The target is the bacterial transcriptional repressor SdpR.

Target sequence: MTLKQRTAVFKALGHPARLRIVEALDGGERCVQDLVQIAGLGWSTVSRHLSVLKQAGVLDDEKRGQQVFYRVKLPCLSELTRCLDRPSSRRSSCGTEGCSTGRRRD

Starting minibinder sequence: QMLVNLGERFVDVTFRDGIFTLKIYTADEDEGEIIEASSASEAERIIIRTFRASPENRENVDVMPAPGSPEPIRALARAAARRLARLRAQ

Predicted structure:
């Protein structure tokens, strides 16, 4: 993957709706109708964001009869999201006080 | 309702009360040029004009009518798809 391609991936992920869609696909592929329901957005809005993610190489699609299914092409994205959610929470959350139940000796 | 991906731009088409409303924008814009068309022929011409003005990323061109779209939208989708396919082959 070139630097230009890597940059395009990050630019495509830099939108709340597109992150939500990628997270919804973490458990496996979904059709457009499912993604509309999950995202709580209009059909054209979801379809536009899916097109952007596909063009950037984040997603693949496959036609199955009358439906189009999308899947994540870059399996490492869920690890990135997890890292953002818990950068140093263990050191911050229970280190000193306030956690009266967290003390083994208390 | 129908979404047309023209590469650089998208066209969102709705049909209500005999009028096609076309919103033309890029991927990240929430606002765009809004054009009304009183016929499918006029709507098609606007889509093609937008395509001709949008030279980048034409390999991504796609016409996507929403499930359950009214017949005027589906007819426009078929006409636009045929014409866009011909123009892309050039």
């Amino acid at each position: 993957m070139t630097l230009k391609q890597r940059t395009a991936v990050f630019k495509a992920l830099g939108h709340p709706a597109r992150l939500r869609i990628v997270e919804a696909l973490d458990g496996g592929e979904r059709c457009v109708q499912d993604l509309v329901q999950i995202a709580g957005l209009g059909w054209s809005t979801v379809s536009r964001h899916l097109s952007v993610l596909k063009q950037a190489g984040v997603l693949d699609d496959e036609k199955r009869g009358q439906q189009v299914f999308y899947r994540v092409k870059l399996p490492c994205l869920s690890e990135l999201t997890r890292c953002l959610d818990r950068p140093s929470s263990r050191r911050s959350s229970c280190g000193t006080e306030g956690c009266s139940t967290g003390r083994r000796r208390d | 309702q129908m979404l047309v991906n023209l590469g650089e731009r998208f066209v969102d088409v709705t049909f209500r009360d005999g009028i096609f409303t076309l919103k033309i924008y890029t991927a990240d814009e929430d606002e765009g040029e809004i054009i009304e068309a009183s016929s499918a022929s006029e709507a098609e011409r606007i889509i093609i004009r937008t395509f001709r003005a949008s030279p980048e990323n034409r390999e991504n061109v796609d016409v996507m009518p929403a499930p359950g779209s009214p017949e005027p939208i589906r007819a426009l989708a078929r006409a636009a798809a045929r014409r866009l396919a011909r123009l892309r082959a050039q």

Every structure and every effect on binding described here is a computed prediction, presumably a sensible guess, and none has been measured.

The first mutant is Tyr25→Leu, in the binder's third strand. The starting design has no reliable placement on the target, so we cannot say what the tyrosine touches. The mutant scores far above it and becomes the template, the best design so far and the one on which new mutants are built. Leu25 lies against the target's Arg48. A compact aliphatic side chain may fit along the arginine's methylenes where the larger phenol does not.

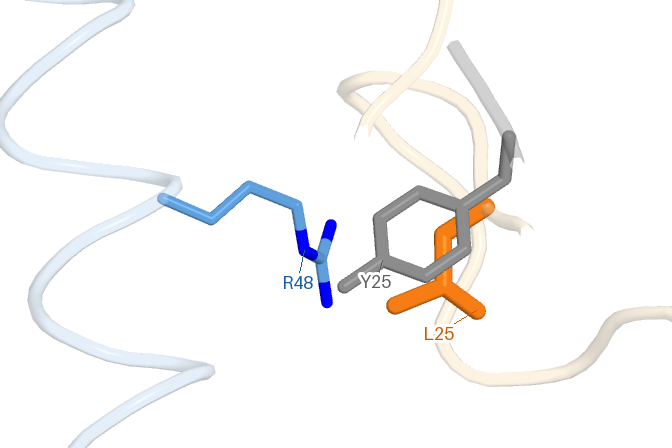
Tyr25→Leu beside the target's Arg48, with the old side chain in gray, the new one in orange and the target residue in blue. Dashes in these pictures mark polar contacts in a single prediction; the text goes by what most predictions agree on, which may be fewer bonds.

Thr26→Asp/Glu29→Asp/Asn60→Tyr/Ser69→Pro alters four loop positions. Thr26 and Glu29 hydrogen-bond through their backbones to the target's Arg48, Asn60 rests on its Gln55, and Ser69 has no consistent partner. The modelled interaction gets stronger, and this mutant takes over as the template. Tyr60 stays on Gln55, the new aspartates only graze Arg48, and Pro69 remains unengaged. Elsewhere, the binder's Asp62 gains a salt bridge to the target's Lys54 and Met64 settles on the target's Ser51, while the binder's Asp28 loses a backbone hydrogen bond to the target's His15 and Pro67 leaves the target's Trp43. The binder seems to reseat in favor of its fifth strand, but no single substitution can be credited.

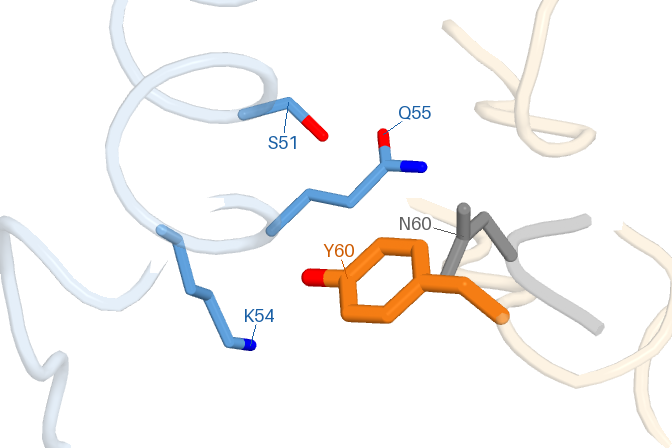
Asn60→Tyr with the target's Ser51, Lys54 and Gln55.

Phe10→His changes a ring in the second strand that covers the target's Arg48, Ser51 and Val52. This mutant scores far below the template. His10 keeps Arg48 and hydrogen-bonds to Ser51 but gives up Val52. The binder's Asn5 and Met64 lose their contacts with Ser51, and its Asp62 salt bridge opens. The patch probably needs a broad nonpolar face, for which a hydrogen bond is a poor exchange.

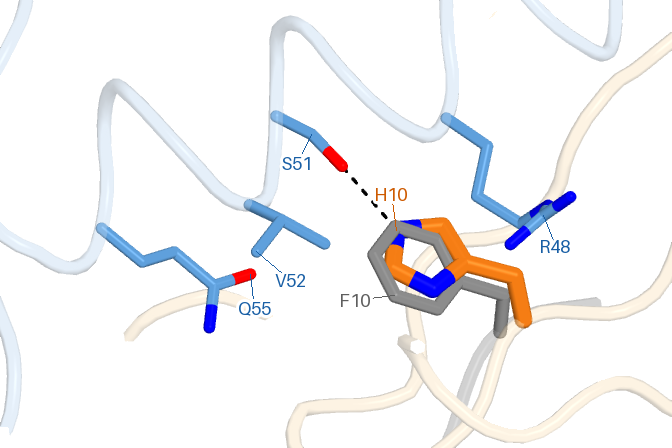
Phe10→His with the target's Arg48, Ser51, Val52 and Gln55.

In Asn5→Thr/Leu25→Gln/Tyr60→Gln/Ala66→Phe, the outgoing asparagine hydrogen-bonds to the target's Ser51 and Gln55, and the other three touch its Arg48, Gln55 and Trp43, respectively. Together they make the modelled interaction much weaker. Thr5 bonds only to Ser51, both glutamines keep their predecessors' partners, and Phe66 reaches the target's Gln33 as well as Trp43. The binder's Asp62 salt bridge is lost, and its Met64 moves from Ser51 to Trp43. Shorter reach at position 5 or added polarity at 25 could be responsible, though the effects cannot be separated.

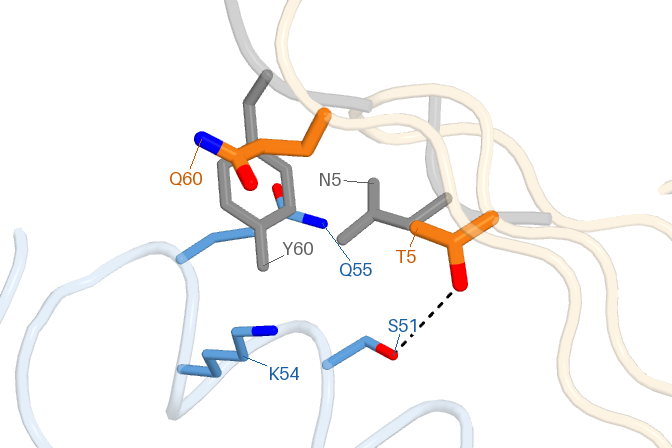
Asn5→Thr/Tyr60→Gln near the target's Ser51, Lys54 and Gln55.

Gly7→Leu adds a side chain to a loop residue that just brushes the target's Gln55. The result scores far below the template. Leu7 makes hardly any contact either, while the binder's Asp62 and Met64 let go of the target's Lys54 and Ser51. The local contacts explain little; I suspect the turn needs a backbone conformation that comes easily only to glycine.

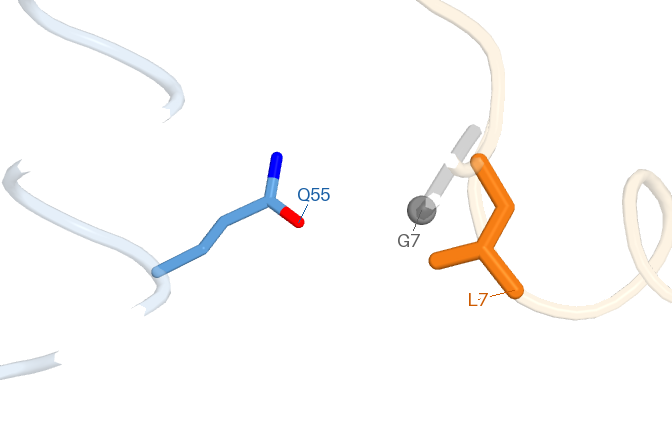
Gly7→Leu next to the target's Gln55.

Asp12→Val replaces a second-strand carboxylate that hydrogen-bonds to the target's Ser44. It scores about level with the template, which is kept. Val12 makes van der Waals contact with Ser44 instead, and the binder's Phe10 slips off the target's Ser51. The hydrogen bond appears to be replaceable.

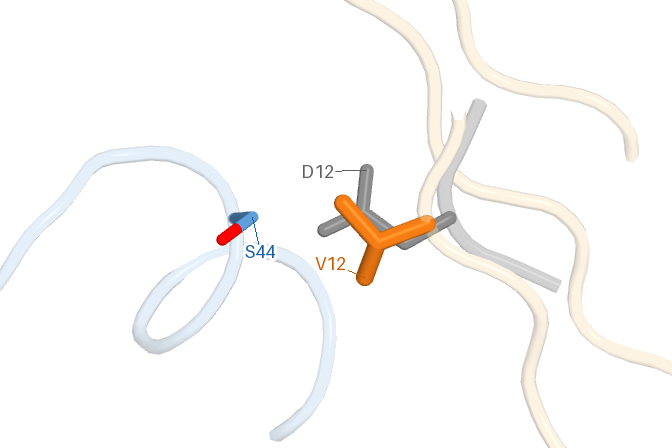
Asp12→Val beside the target's Ser44.

Ala66→Glu puts a charge on a loop residue that leans on the target's Trp43. The modelled interaction is essentially unchanged, and the template retains alanine. Glu66 also lies on the indole, perhaps using its methylenes while the carboxylate stays in solvent.

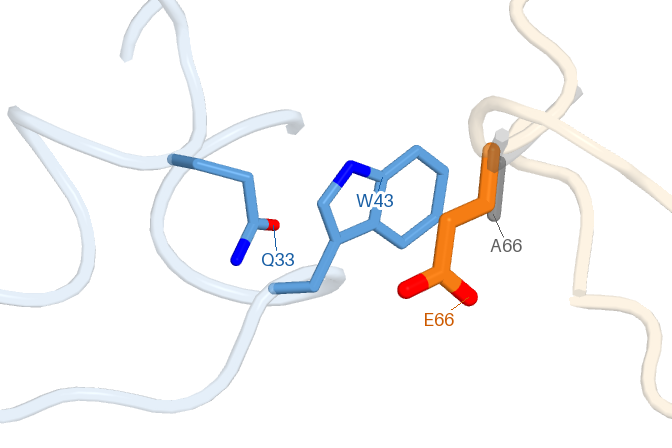
Ala66→Glu with the target's Gln33 and Trp43.

Asp62→Glu lengthens the fifth-strand side chain that pairs with the target's Lys54. This mutant scores above the template and replaces it. Glu62 keeps the salt bridge and adds a hydrogen bond to the target's Ser51, although it also comes near the like charge of the target's Asp61. The extra methylene presumably lets the carboxylate serve both lysine and serine, which seems to outweigh the repulsion.

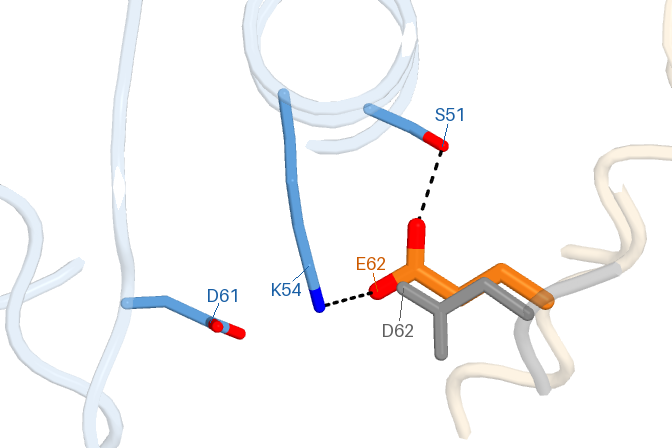
Asp62→Glu among the target's Ser51, Lys54 and Asp61.

Next is Gln1→Met/Asp12→Glu/Glu62→Asp/Pro72→Asp. Gln1 touches the target's Trp43, Asp12 bonds to its Ser44, and Glu62 links its Ser51 and Lys54; Pro72, in the binder's second helix, makes no lasting contact. The modelled interaction gets weaker. Met1 covers Trp43 and Ser44, and Glu12 retains the hydrogen bond, but Asp62 no longer holds on to the target. The binder also loses Gly7's backbone bond to the target's Gln55 and Met64's contact with Ser51. Shortening residue 62 is the natural suspect given the previous mutant, though the other substitutions may contribute.

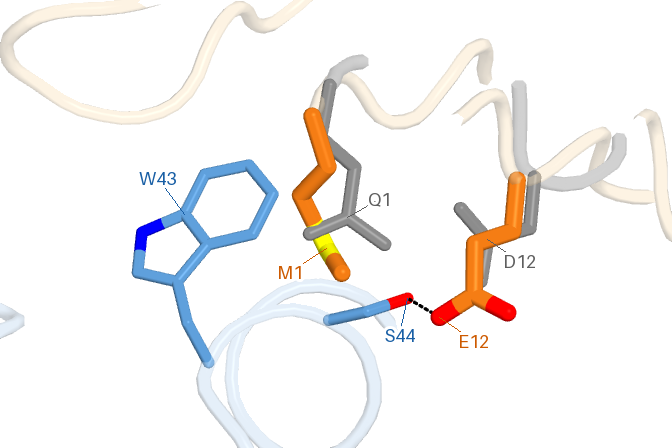
Gln1→Met/Asp12→Glu with the target's Trp43 and Ser44.

Met2→Leu concerns a first-strand residue with only a glancing contact to the target's Trp43. The mutant scores about the same as the template and is not carried forward. Leu2 has no persistent contact with the target, so the methionine's touch probably adds little.

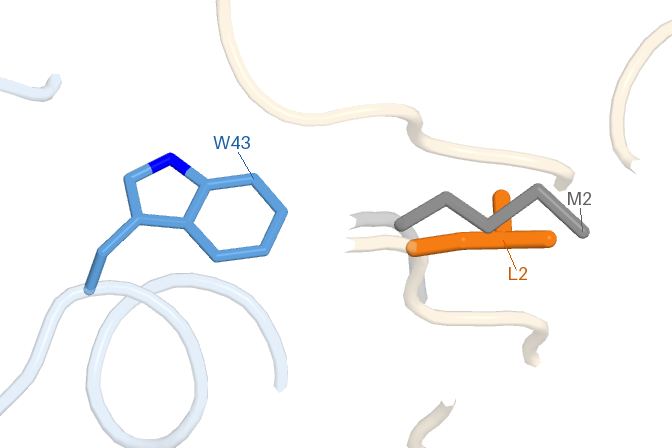
Met2→Leu near the target's Trp43.

Leu3→Phe enlarges the neighboring residue, which nestles among the target's Trp43, Ser47 and Arg48. It scores below the template. Phe3 keeps those partners and extends to the target's Ser51, but the binder's Phe10 and Met64 come off that serine, and Gly7 loses its bond to the target's Gln55. The ring seems to gain its contact by crowding out others.

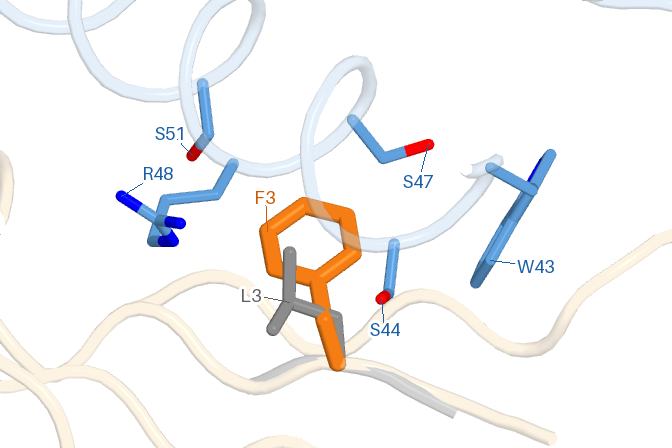
Leu3→Phe with the target's Trp43, Ser44, Ser47, Arg48 and Ser51.

Asp29→Leu/Asp30→Arg/Tyr60→Lys/Glu62→Met alters two regions. Asp29 offers its backbone and Asp30 its carboxylate to the target's Arg48, while Tyr60 lies on the target's Gln55 and Glu62 engages its Ser51 and Lys54. The modelled interaction becomes far weaker. The binder can no longer be placed reliably, so there are no new contacts to inspect. Electrostatics is a plausible cause, since acids are removed and bases added opposite an arginine and a lysine, but the blame cannot be assigned to one substitution.

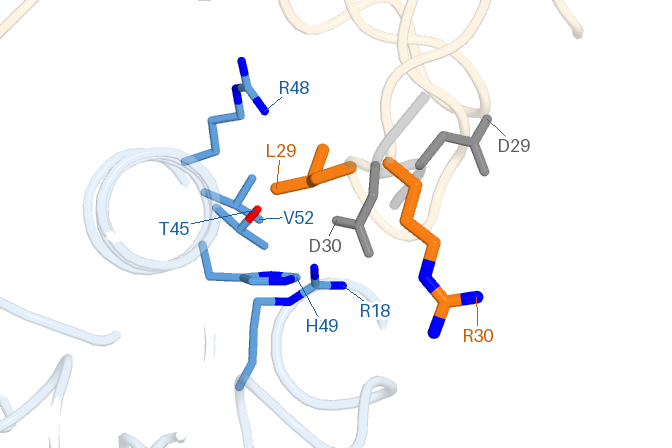
Asp29→Leu/Asp30→Arg with the target's Arg18, Thr45, Arg48, His49 and Val52.

Met2→Asp puts an acid in place of the methionine that skims the target's Trp43. This one scores far below the template. Asp2 finds no regular partner, the binder's Gln1 and Leu3 both leave Trp43 as its Pro67 moves onto it, and Asn5 loses its bond to the target's Gln55. Since leucine is tolerated here, the effect is probably indirect: aspartate is charged and a poor strand former, and may unsettle the strand that presents those neighbors.

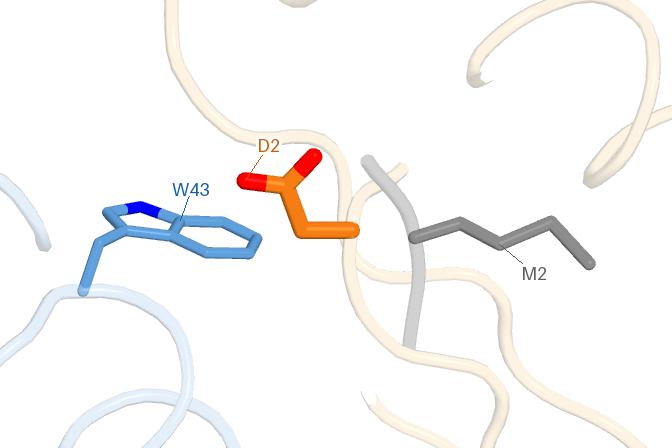
Met2→Asp near the target's Trp43.

With Leu3→Asp, a carboxylate replaces the hydrocarbon lying against the target's Trp43, Ser47 and Arg48. The modelled interaction weakens sharply. Asp3 touches the target's Trp43 and Ser44 and hydrogen-bonds to Ser47, but no longer reaches Arg48, and Gly7's bond to the target's Gln55 goes. Partly burying a charge probably costs more than the new bond returns.

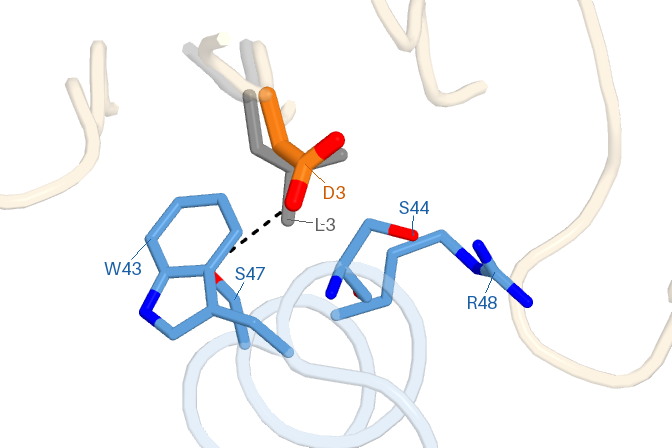
Leu3→Asp with the target's Trp43, Ser44, Ser47 and Arg48.

Met2→Val/Asn5→Ser/Phe10→Leu/Glu62→Asp trims four side chains. Met2 scarcely meets the target's Trp43. The other three all contact the target's Ser51, with Asn5 also reaching its Gln55, Phe10 its Arg48 and Val52, and Glu62 its Lys54. The combination scores far below the template. Val2 is out of steady contact, Ser5 keeps only Ser51, Leu10 keeps only Arg48, and Asp62 holds Lys54 without the serine bond. The binder's Asp28 also leaves the target's His15. The smaller side chains seem unable to span the same partners, though their individual shares are unknown.

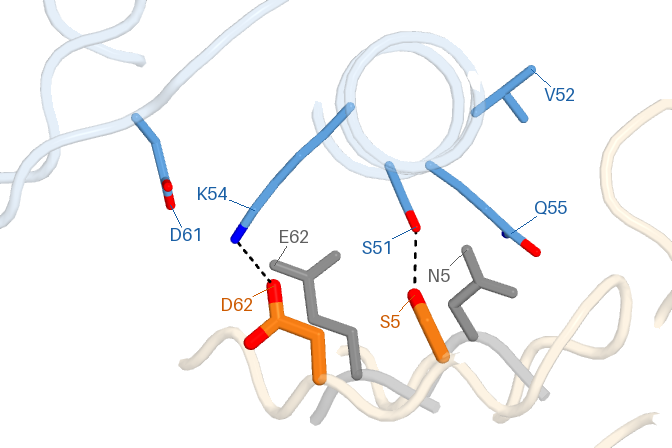
Asn5→Ser/Glu62→Asp with the target's Ser51, Val52, Lys54, Gln55 and Asp61.

Phe10→Ile swaps the ring over the target's Arg48, Ser51 and Val52 for a branched aliphatic group. Here the modelled interaction is much weaker than the template's. Ile10 touches only Arg48, from which the binder's Leu25 withdraws, and Gly7 loses its bond to the target's Gln55. New packing by the binder's Asn5 and Met64 does not compensate. Like histidine and leucine, isoleucine misses Val52, which suggests that the site needs both the size and the nonpolar character of a phenyl ring.

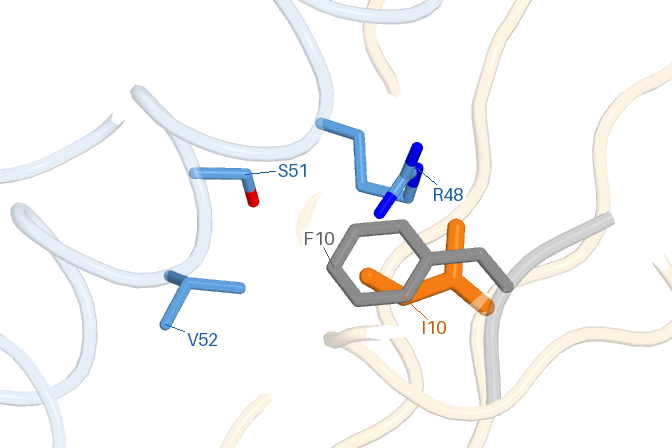
Phe10→Ile with the target's Arg48, Ser51 and Val52.

Leu3→Gln brings a neutral amide to the leucine's site among the target's Trp43, Ser47 and Arg48. The mutant scores far below the template. Gln3 keeps that packing and even adds hydrogen bonds to Ser47 and to the target's backbone at Ser44 and Arg48. Meanwhile the binder's Asp12 trades Ser44 for a salt bridge with Arg48, and Glu62 loses its bond to the target's Ser51. As with aspartate, the new bonds may fail to repay the cost of stripping water from a polar group.

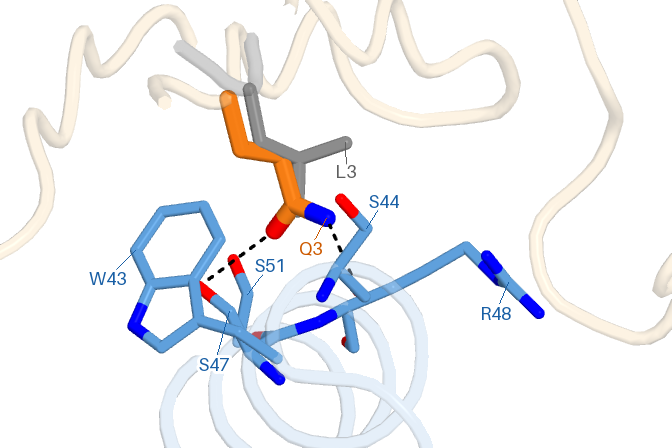
Leu3→Gln with the target's Trp43, Ser44, Ser47, Arg48 and Ser51.

The best design overall is the template established by Asp62→Glu. It carries Tyr25→Leu/Thr26→Asp/Glu29→Asp/Asn60→Tyr/Asp62→Glu/Ser69→Pro, scores far above the start, and has a confidently predicted interface.

Final sequence: QMLVNLGERFVDVTFRDGIFTLKILDADDDEGEIIEASSASEAERIIIRTFRASPENREYVEVMPAPGPPEPIRALARAAARRLARLRAQ

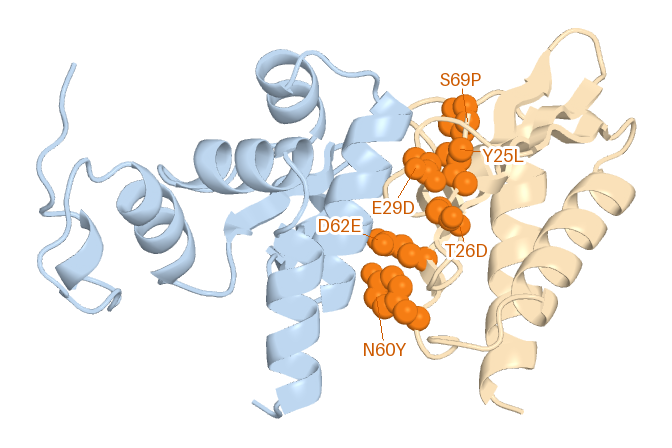
The whole final complex, with the target in pale blue, the binder in pale orange and the side chains that differ from the start as orange spheres.

Against SdpR, the predictions favor a closely fitted nonpolar center on the target helix that runs through Trp43 to Gln55. The binder's Leu3 sits among the target's Trp43, Ser47 and Arg48, Phe10 spans the target's Arg48, Ser51 and Val52, and Leu25 flanks the same arginine. Among the residues tried, leucine is preferred at 3 and 25 and phenylalanine at 10.

Around that center they favor polar groups with enough reach, and acids facing the target's basic residues. The binder's Asn5 bridges the target's Ser51 and Gln55, with Tyr60 resting on the glutamine, and glutamate at 62 links the target's Ser51 and Lys54 as aspartate does not. The binder's loop from Ala27 to Asp30 holds the target's Arg48 through backbone hydrogen bonds and the Asp30 carboxylate, while Asp28 pairs with the target's Arg18. The value of Asn5, Tyr60 and this loop is inferred from contacts and combined mutants only.

Binder positions 12 and 66 tolerate valine and glutamate, respectively, and position 2 tolerates leucine. The predictions argue against polar or bulkier residues at 3, smaller ones at 10, aspartate at 2, a large side chain in place of Gly7, and probably a shift toward positive charge opposite the target's Arg48 and Lys54. They give no reward for extra hydrogen bonds gained at the expense of the nonpolar center.